Side-chain replacements in a minibinder against a SnoaL-like domain-containing protein

The target is a SnoaL-like domain-containing protein from Streptosporangiales.

Target sequence: MSIEEIVAGFHAAMLHKSADELADLYAEDALHEFPFGGLAPYEGREAVRENYRATWGATPFEVEEVRQVALHRTQDPEVVVVEQTVHGTAGGHRLTVPGLLVLRIRDGKIVHTRDYMDTSAIAQVRAAG

Starting minibinder sequence: LPKRRGGVVPEHKFRAHVSATYWAIMFGFPADEILAILVSEGFRSEEDLRDALEALREQYRHVRGYISEEKRRHFEEAIERLEEAIERYLRRQ

Predicted structure:
Amino acid sequence: MSIEEIVAGFHAAMLHKSADELADLYAEDALHEFPFGGLAPYEGREAVRENYRATWGATPFEVEEVRQVALHRTQDPEVVVVEQTVHGTAGGHRLTVPGLLVLRIRDGKIVHTRDYMDTSAIAQVRAAG
Amino acid sequence: LPKRRGGVVPEHKFRAHVSATYWAIMFGFPADEILAILVSEGFRSEEDLRDALEALREQYRHVRGYISEEKRRHFEEAIERLEEAIERYLRRQ
């Protein structure tokens, strides 16, 4: 898969909340980490699958649109930066969650993701609850 | 060190749902909603629920030095609410 196809697949998996579609983009020994979130990294494709299956099954956040804001190539041809916004509803409230992904892609698979989700937007849902 | 005693939830599912609970807290979901999901996923025994709570506390202790004071306070309050919800659930059977 090309870099563009992988990024589109990532966003499609987010829109569908499909852990299987997401995990299938990852190499078997890939790493997915959350530098702002404080979570330990998900180590391997199957950890990505299990954690996203649990997370997307556990949160009543309905995804209506995933908008790609930008795709930046870097000096390293394996590394791209994706700016995005996720639009949806939770608890009857509309929210927009900005984020940035740093992806390393090798042999048509994601080998490393740094997921920089802006969790401050989520505080609006908590205040409404 | 994960506490994998007497519970019926498999290790990989247990770990995934501790992570999911961490995210639900960060998304600001209320403790009763988080507990309802844990119960639906098979966390019904005292052992599974208390082990999940302890694993969540251990995860928090590991990461607290890397997050803001606001997020620390939010997380600590959410853990307290979840513990209270678990206690209520276990008393009711």

All structures and binding effects described here are inferred by computation, and none has been measured.

The first variant combines Y22S and W23L in helix 1 and is a poorer predicted binder than the starting design. Originally, binder Y22 lies against target G37 and L39 and hydrogen-bonds to the G37 backbone, while binder W23 contacts target F34, L39, T55 and M117 and hydrogen-bonds to Y42. The variant cannot be placed reliably on the target. Lost aromatic surface is a likely cause, although the two effects cannot be separated. The starting sequence remains the working design.

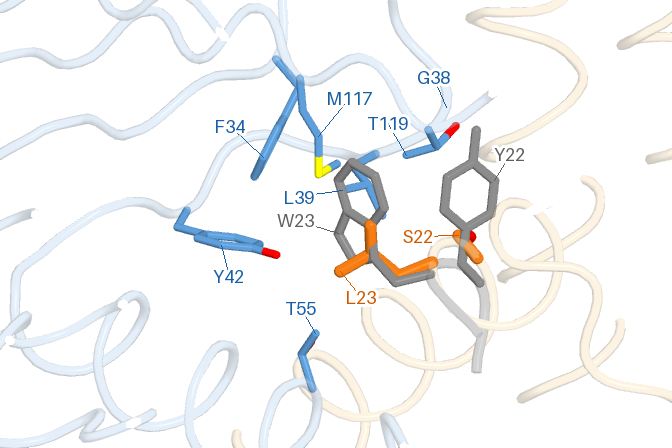
Y22S and W23L, with old side chains in gray, new ones in orange, and target F34, G38, L39, Y42, T55, M117 and T119 in blue. Only one of the repeated predictions is pictured each time, with dashes for its possible hydrogen bonds; the text counts only contacts that most of the models share.

S19L, also in helix 1, is predicted to weaken binding. The serine hydrogen-bonds to target N51, whereas the leucine variant has no dependable modelled arrangement. Leucine lacks the hydroxyl and may be too large for the available space. Serine is retained.

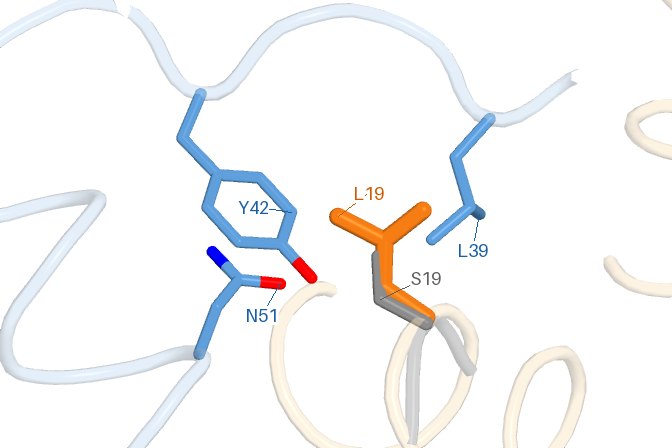
S19L laid onto the earlier design's pose, with target L39, Y42 and N51.

F29V, in the loop after helix 1, gives a far better predicted binder. Phenylalanine touches target T59 and P60, and valine keeps only P60. Binder F27, however, leaves target M117 and now meets T59, P60, F61 and L95 as well as I122. Binder W23 loses its hydrogen bond to target Y42 but reaches T119, and binder M26 gains target T119 and I122. The smaller loop residue plausibly lets the end of helix 1 settle more closely. This variant becomes the working design.

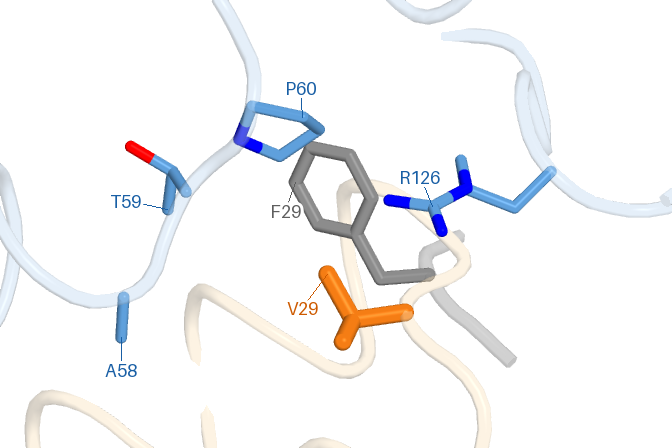
F29V beside target A58, T59, P60 and R126.

The replacement F27S is computed to be strongly unfavorable. In the working design this ring, at the end of helix 1, rests among target T59, P60, F61, L95 and I122. With serine, the binder's position becomes uncertain, probably because a short polar side chain cannot cover this largely nonpolar patch.

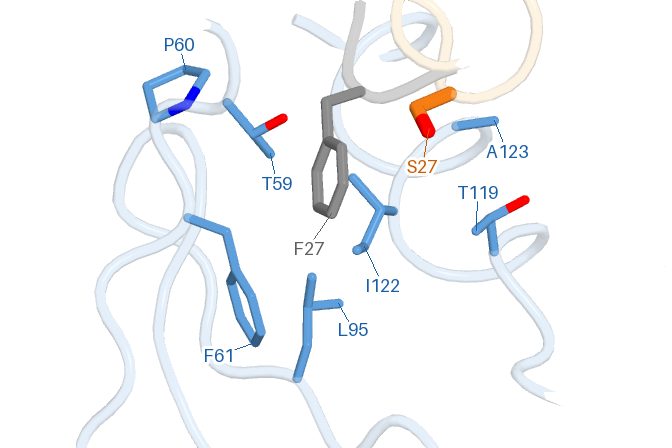
F27S with target T59, P60, F61, L95, T119, I122 and A123.

Pairing M26R in helix 1 with V63L in helix 3 is predicted to weaken binding greatly. Methionine lies against target T119 and I122, and arginine exchanges this packing for a hydrogen bond to T119. Valine contacts target G37 and G38, whereas leucine only grazes G37. Both positions lose close packing, so either could account for the decline.

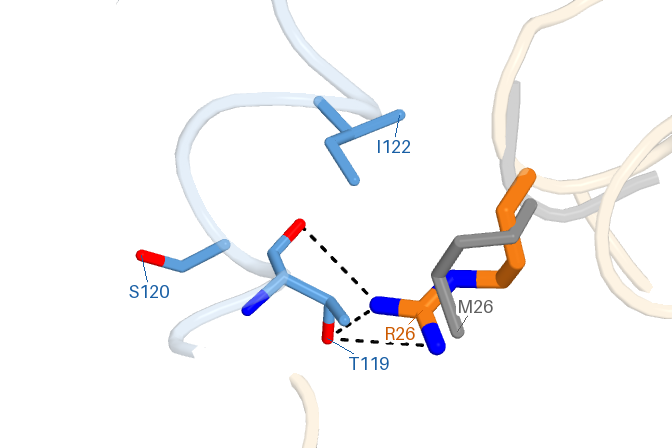
M26R near target T119, S120 and I122.

A variant with R15K and A16E in helix 1 is a much poorer predicted binder. Binder R15 only brushes target N51, but A16 sits against target E50 and N51. Neither new residue keeps a stable contact. The binder shifts, separating its H12 from target E50 and its H17 from target A54. A larger, negative side chain facing E50 could be repelled, though A16E is not tested alone.

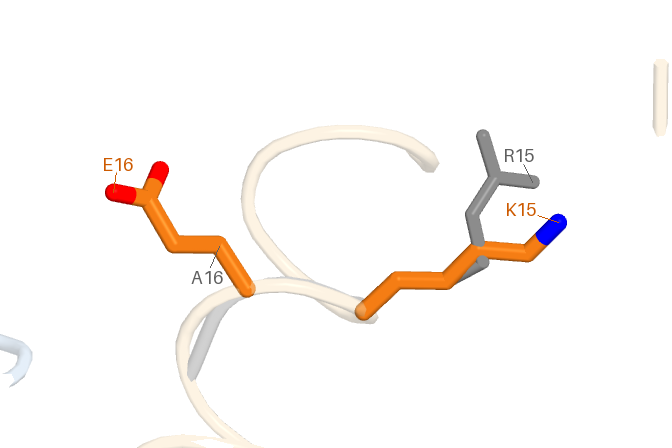
R15K and A16E, with the old binder laid onto the new pose and no target residue near enough to draw.

F27G is predicted to weaken binding sharply. Glycine removes the ring that spans target T59, P60, F61, L95 and I122, and no trustworthy model of the complex results. Glycine can also destabilize a helix, but the similar outcome with serine points to lost hydrophobic packing as the shared cause.

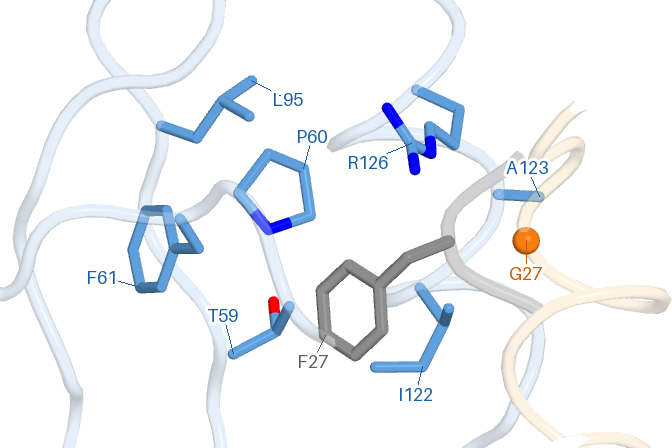
F27G with target T59, P60, F61, L95, I122, A123 and R126.

Q59M in helix 3 leaves predicted binding about the same. Glutamine and methionine both lean on target L39, while binder M26 loses contact with target T119. The two side chains have similar reach, which may matter more here than polarity. The working design still carries only F29V.

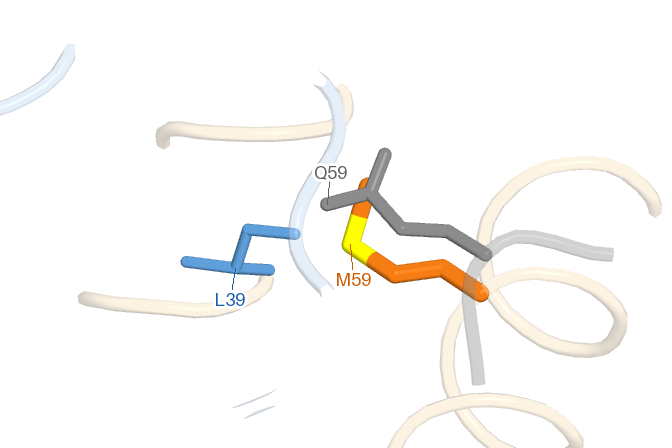
Q59M next to target L39.

Together, H12V in helix 1 and P30W in the following loop are computed to be highly unfavorable. Histidine both contacts and hydrogen-bonds to target E50, and valine preserves only the contact. Proline has no persistent target partner, and tryptophan merely skims target G129. Binder M26 also loses target T119. The cost could come from the missing hydrogen bond, from exchanging a loop-restraining proline for a bulky residue, or from both.

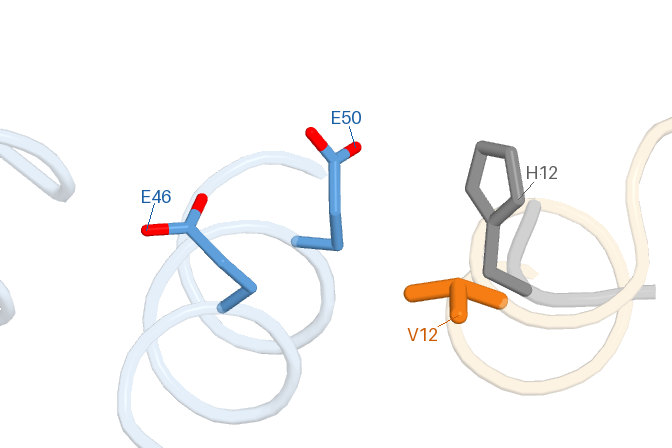
H12V near target E46 and E50.

H12R in helix 1 with K71Q in helix 4 is predicted to strengthen binding. Arginine gives up the histidine's hydrogen bond to target E50 but extends along E46, A47 and E50, where a positive charge should suit the acidic surface. Lysine makes marginal contact with target T119, whereas glutamine rests on target A123. The backbone of binder M26 also gains a hydrogen bond to target R126. Neither replacement can be credited alone, and both join F29V in the working design.

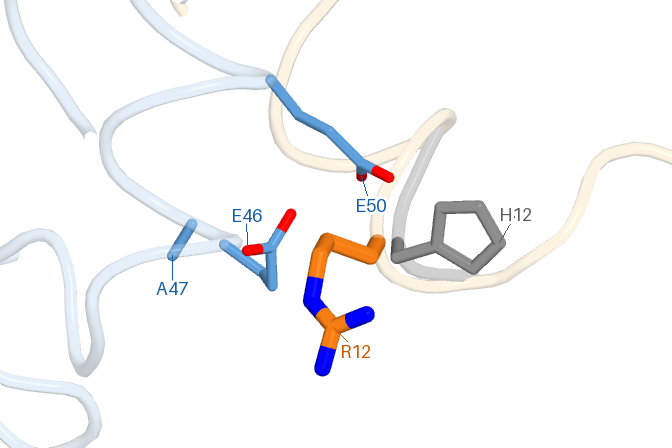
H12R alongside target E46, A47 and E50.

Combining F27D with Y66S, the latter in helix 3, produces a far poorer predicted binder. Binder F27 now contacts target T59, P60, F61, A90, L95 and I122. Aspartate retains only T59 and I122, with a hydrogen bond from its backbone to target R126. Serine loses the tyrosine's hold on target G37 and G38. Binder R12 also parts from target E46, and binder M26 from target T119 and I122. A charge in the nonpolar patch is probably costly, although removing the tyrosine may contribute.

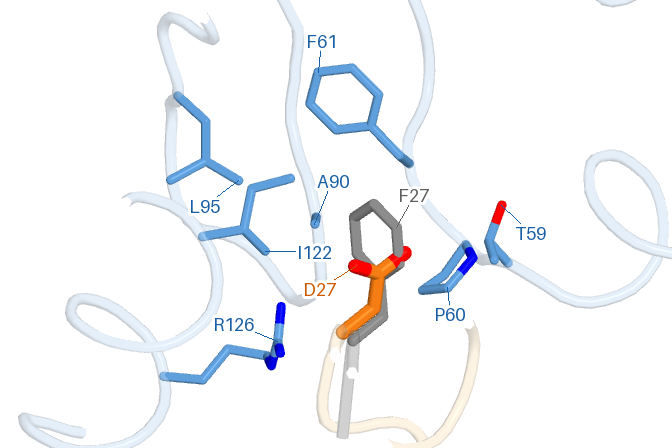
F27D among target T59, P60, F61, A90, L95, I122 and R126.

Q71T is computed to be roughly neutral. The glutamine's contact with target A123 gives way to a hydrogen bond between threonine and target R126, and binder M26 loses target T119. This helix 4 position appears to accept either uncharged polar residue, and glutamine stays.

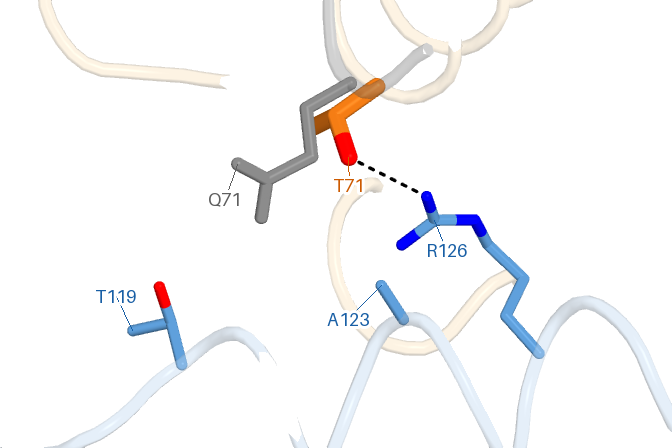
Q71T with target T119, A123 and R126.

A20W, in the middle of helix 1, is predicted to weaken binding substantially. Alanine fits against target A54 and T55. Tryptophan keeps both, adds target A58 and hydrogen-bonds to its backbone. Binder Y22 and Q59 gain interactions with target G38, but binder Y66 loses target G37, and the salt bridge from binder E70 to target R126 breaks. These mixed changes do not readily explain so large a decline, though the bulky ring may disturb the fit of the surrounding helices.

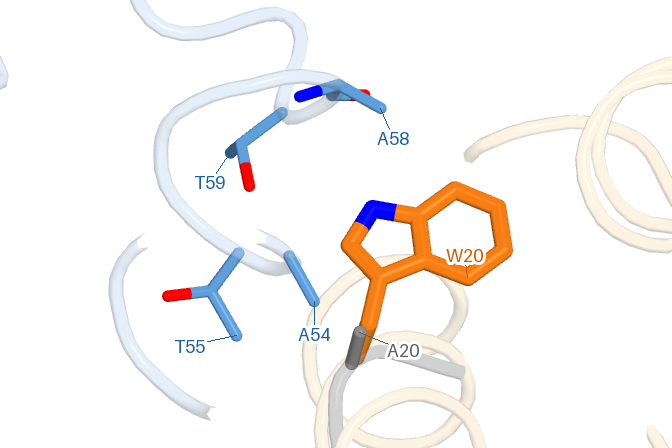
A20W beside target A54, T55, A58 and T59.

The helix 1 replacements A24G and F27D are jointly computed to be very unfavorable. Glycine loses the alanine's faint contact with target A58 and T59, and of the patch covered by phenylalanine, aspartate only just reaches target T59. Binder W23 gains target F34, but binder M26 loses target I122, and both M26 and E70 of the binder disengage from target R126. Glycine may loosen the helix, yet the earlier variants suggest that losing the ring could suffice.

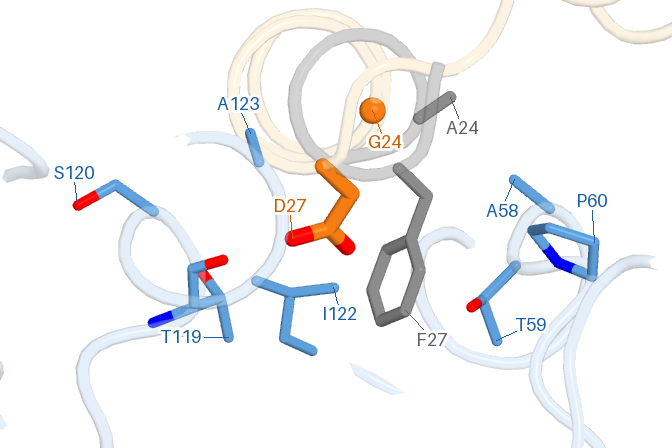
A24G and F27D with target A58, T59, P60, T119, S120, I122 and A123.

With F27Y, predicted binding is essentially unchanged. Tyrosine preserves the contacts with target T59, P60, F61, A90 and I122, losing only L95. Set against serine, glycine and aspartate, this suggests that the patch needs a large ring and can tolerate an added hydroxyl. The working design keeps phenylalanine.

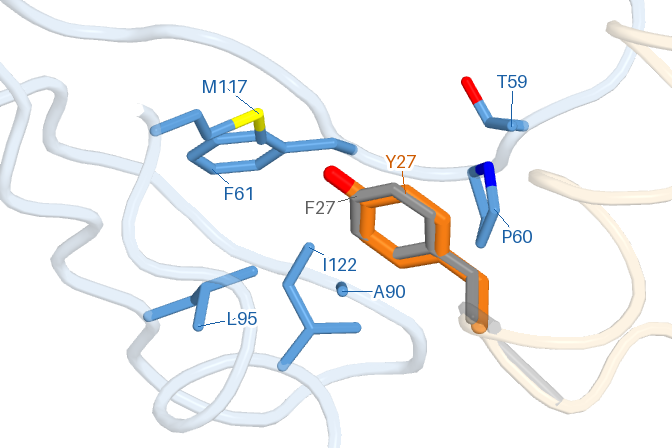
F27Y among target T59, P60, F61, A90, L95, M117 and I122.

The variant carrying M26F and V63T is a comparable predicted binder to the working design. Like methionine, phenylalanine lies against target T119 and I122, and its backbone hydrogen-bonds to target R126. Threonine keeps the valine's contact with target L39 and adds G37 and G38. Conserving hydrophobicity at one position and a compact branched shape at the other may explain the tolerance. Neither replacement is carried forward.

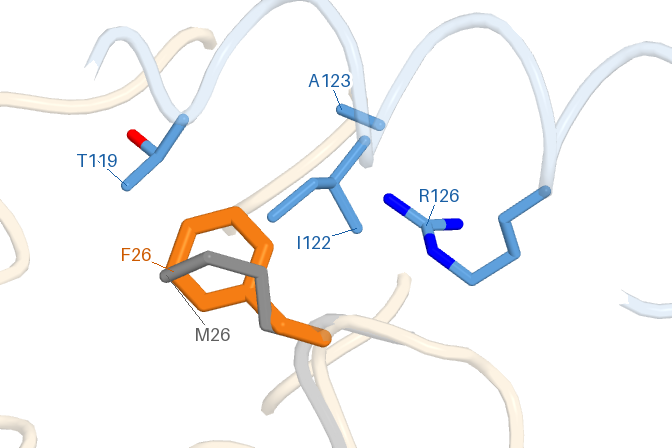
M26F near target T119, I122, A123 and R126.

S19V has little computed effect on binding and is not adopted. The hydrogen bond to target N51 is replaced by packing against target Y42, while binder M26 loses target T119 and binder E70 loses its salt bridge to target R126. The serine's hydrogen bond thus seems dispensable, and the poorer prediction for leucine more likely reflects size or shape.

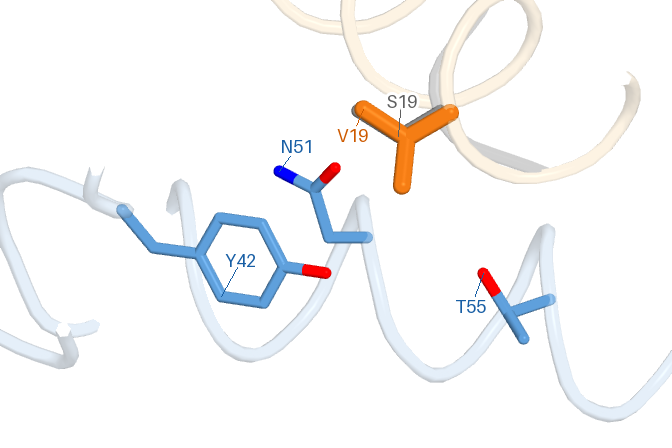
S19V beside target Y42, N51 and T55.

The best design overall carries H12R, F29V and K71Q. It is a far better predicted binder than the starting design, and its interface is modelled with confidence.

Final minibinder sequence: LPKRRGGVVPERKFRAHVSATYWAIMFGVPADEILAILVSEGFRSEEDLRDALEALREQYRHVRGYISEEQRRHFEEAIERLEEAIERYLRRQ

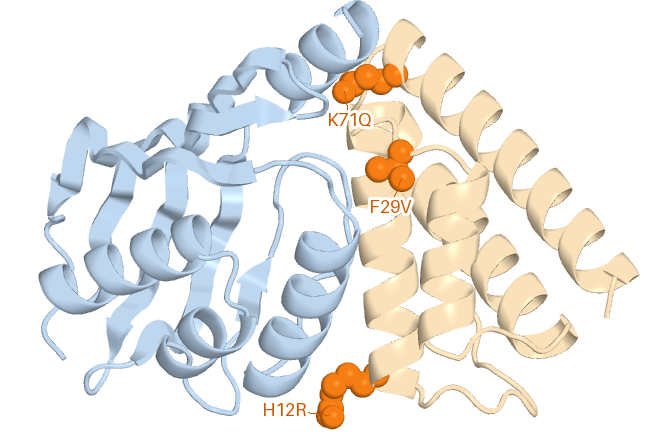
The final complex, with the target in pale blue, the binder in pale orange and the side chains that differ from the start as orange spheres.

Against this target, the predictions favor an interface carried mainly by binder helix 1. The clearest preference is for phenylalanine or tyrosine at position 27, covering the target patch around P60, F61 and I122, with the compact valine preferred to phenylalanine at nearby position 29. Binder Y22 and W23 supply aromatic surface near target L39, and a large hydrophobic residue at 26 meets target T119 and I122, although the evidence for these comes from paired replacements. Small residues suit the face opposite the target helix, with alanine at binder positions 16 and 20 and serine or valine at 19.

Around this core, the predictions favor the combination of binder R12, beside target E46 and E50, and an uncharged polar residue at binder position 71. Binder Q59, V63 and Y66 cover the target loop from G37 to L39, while binder E70 and H74 engage target R126. The computed outcomes argue against small residues at 27, leucine at 19 and tryptophan at 20. Less directly, they discourage acidic residues at 16 and 27 and arginine at 26, where a charge would face either a like charge or a mostly nonpolar surface.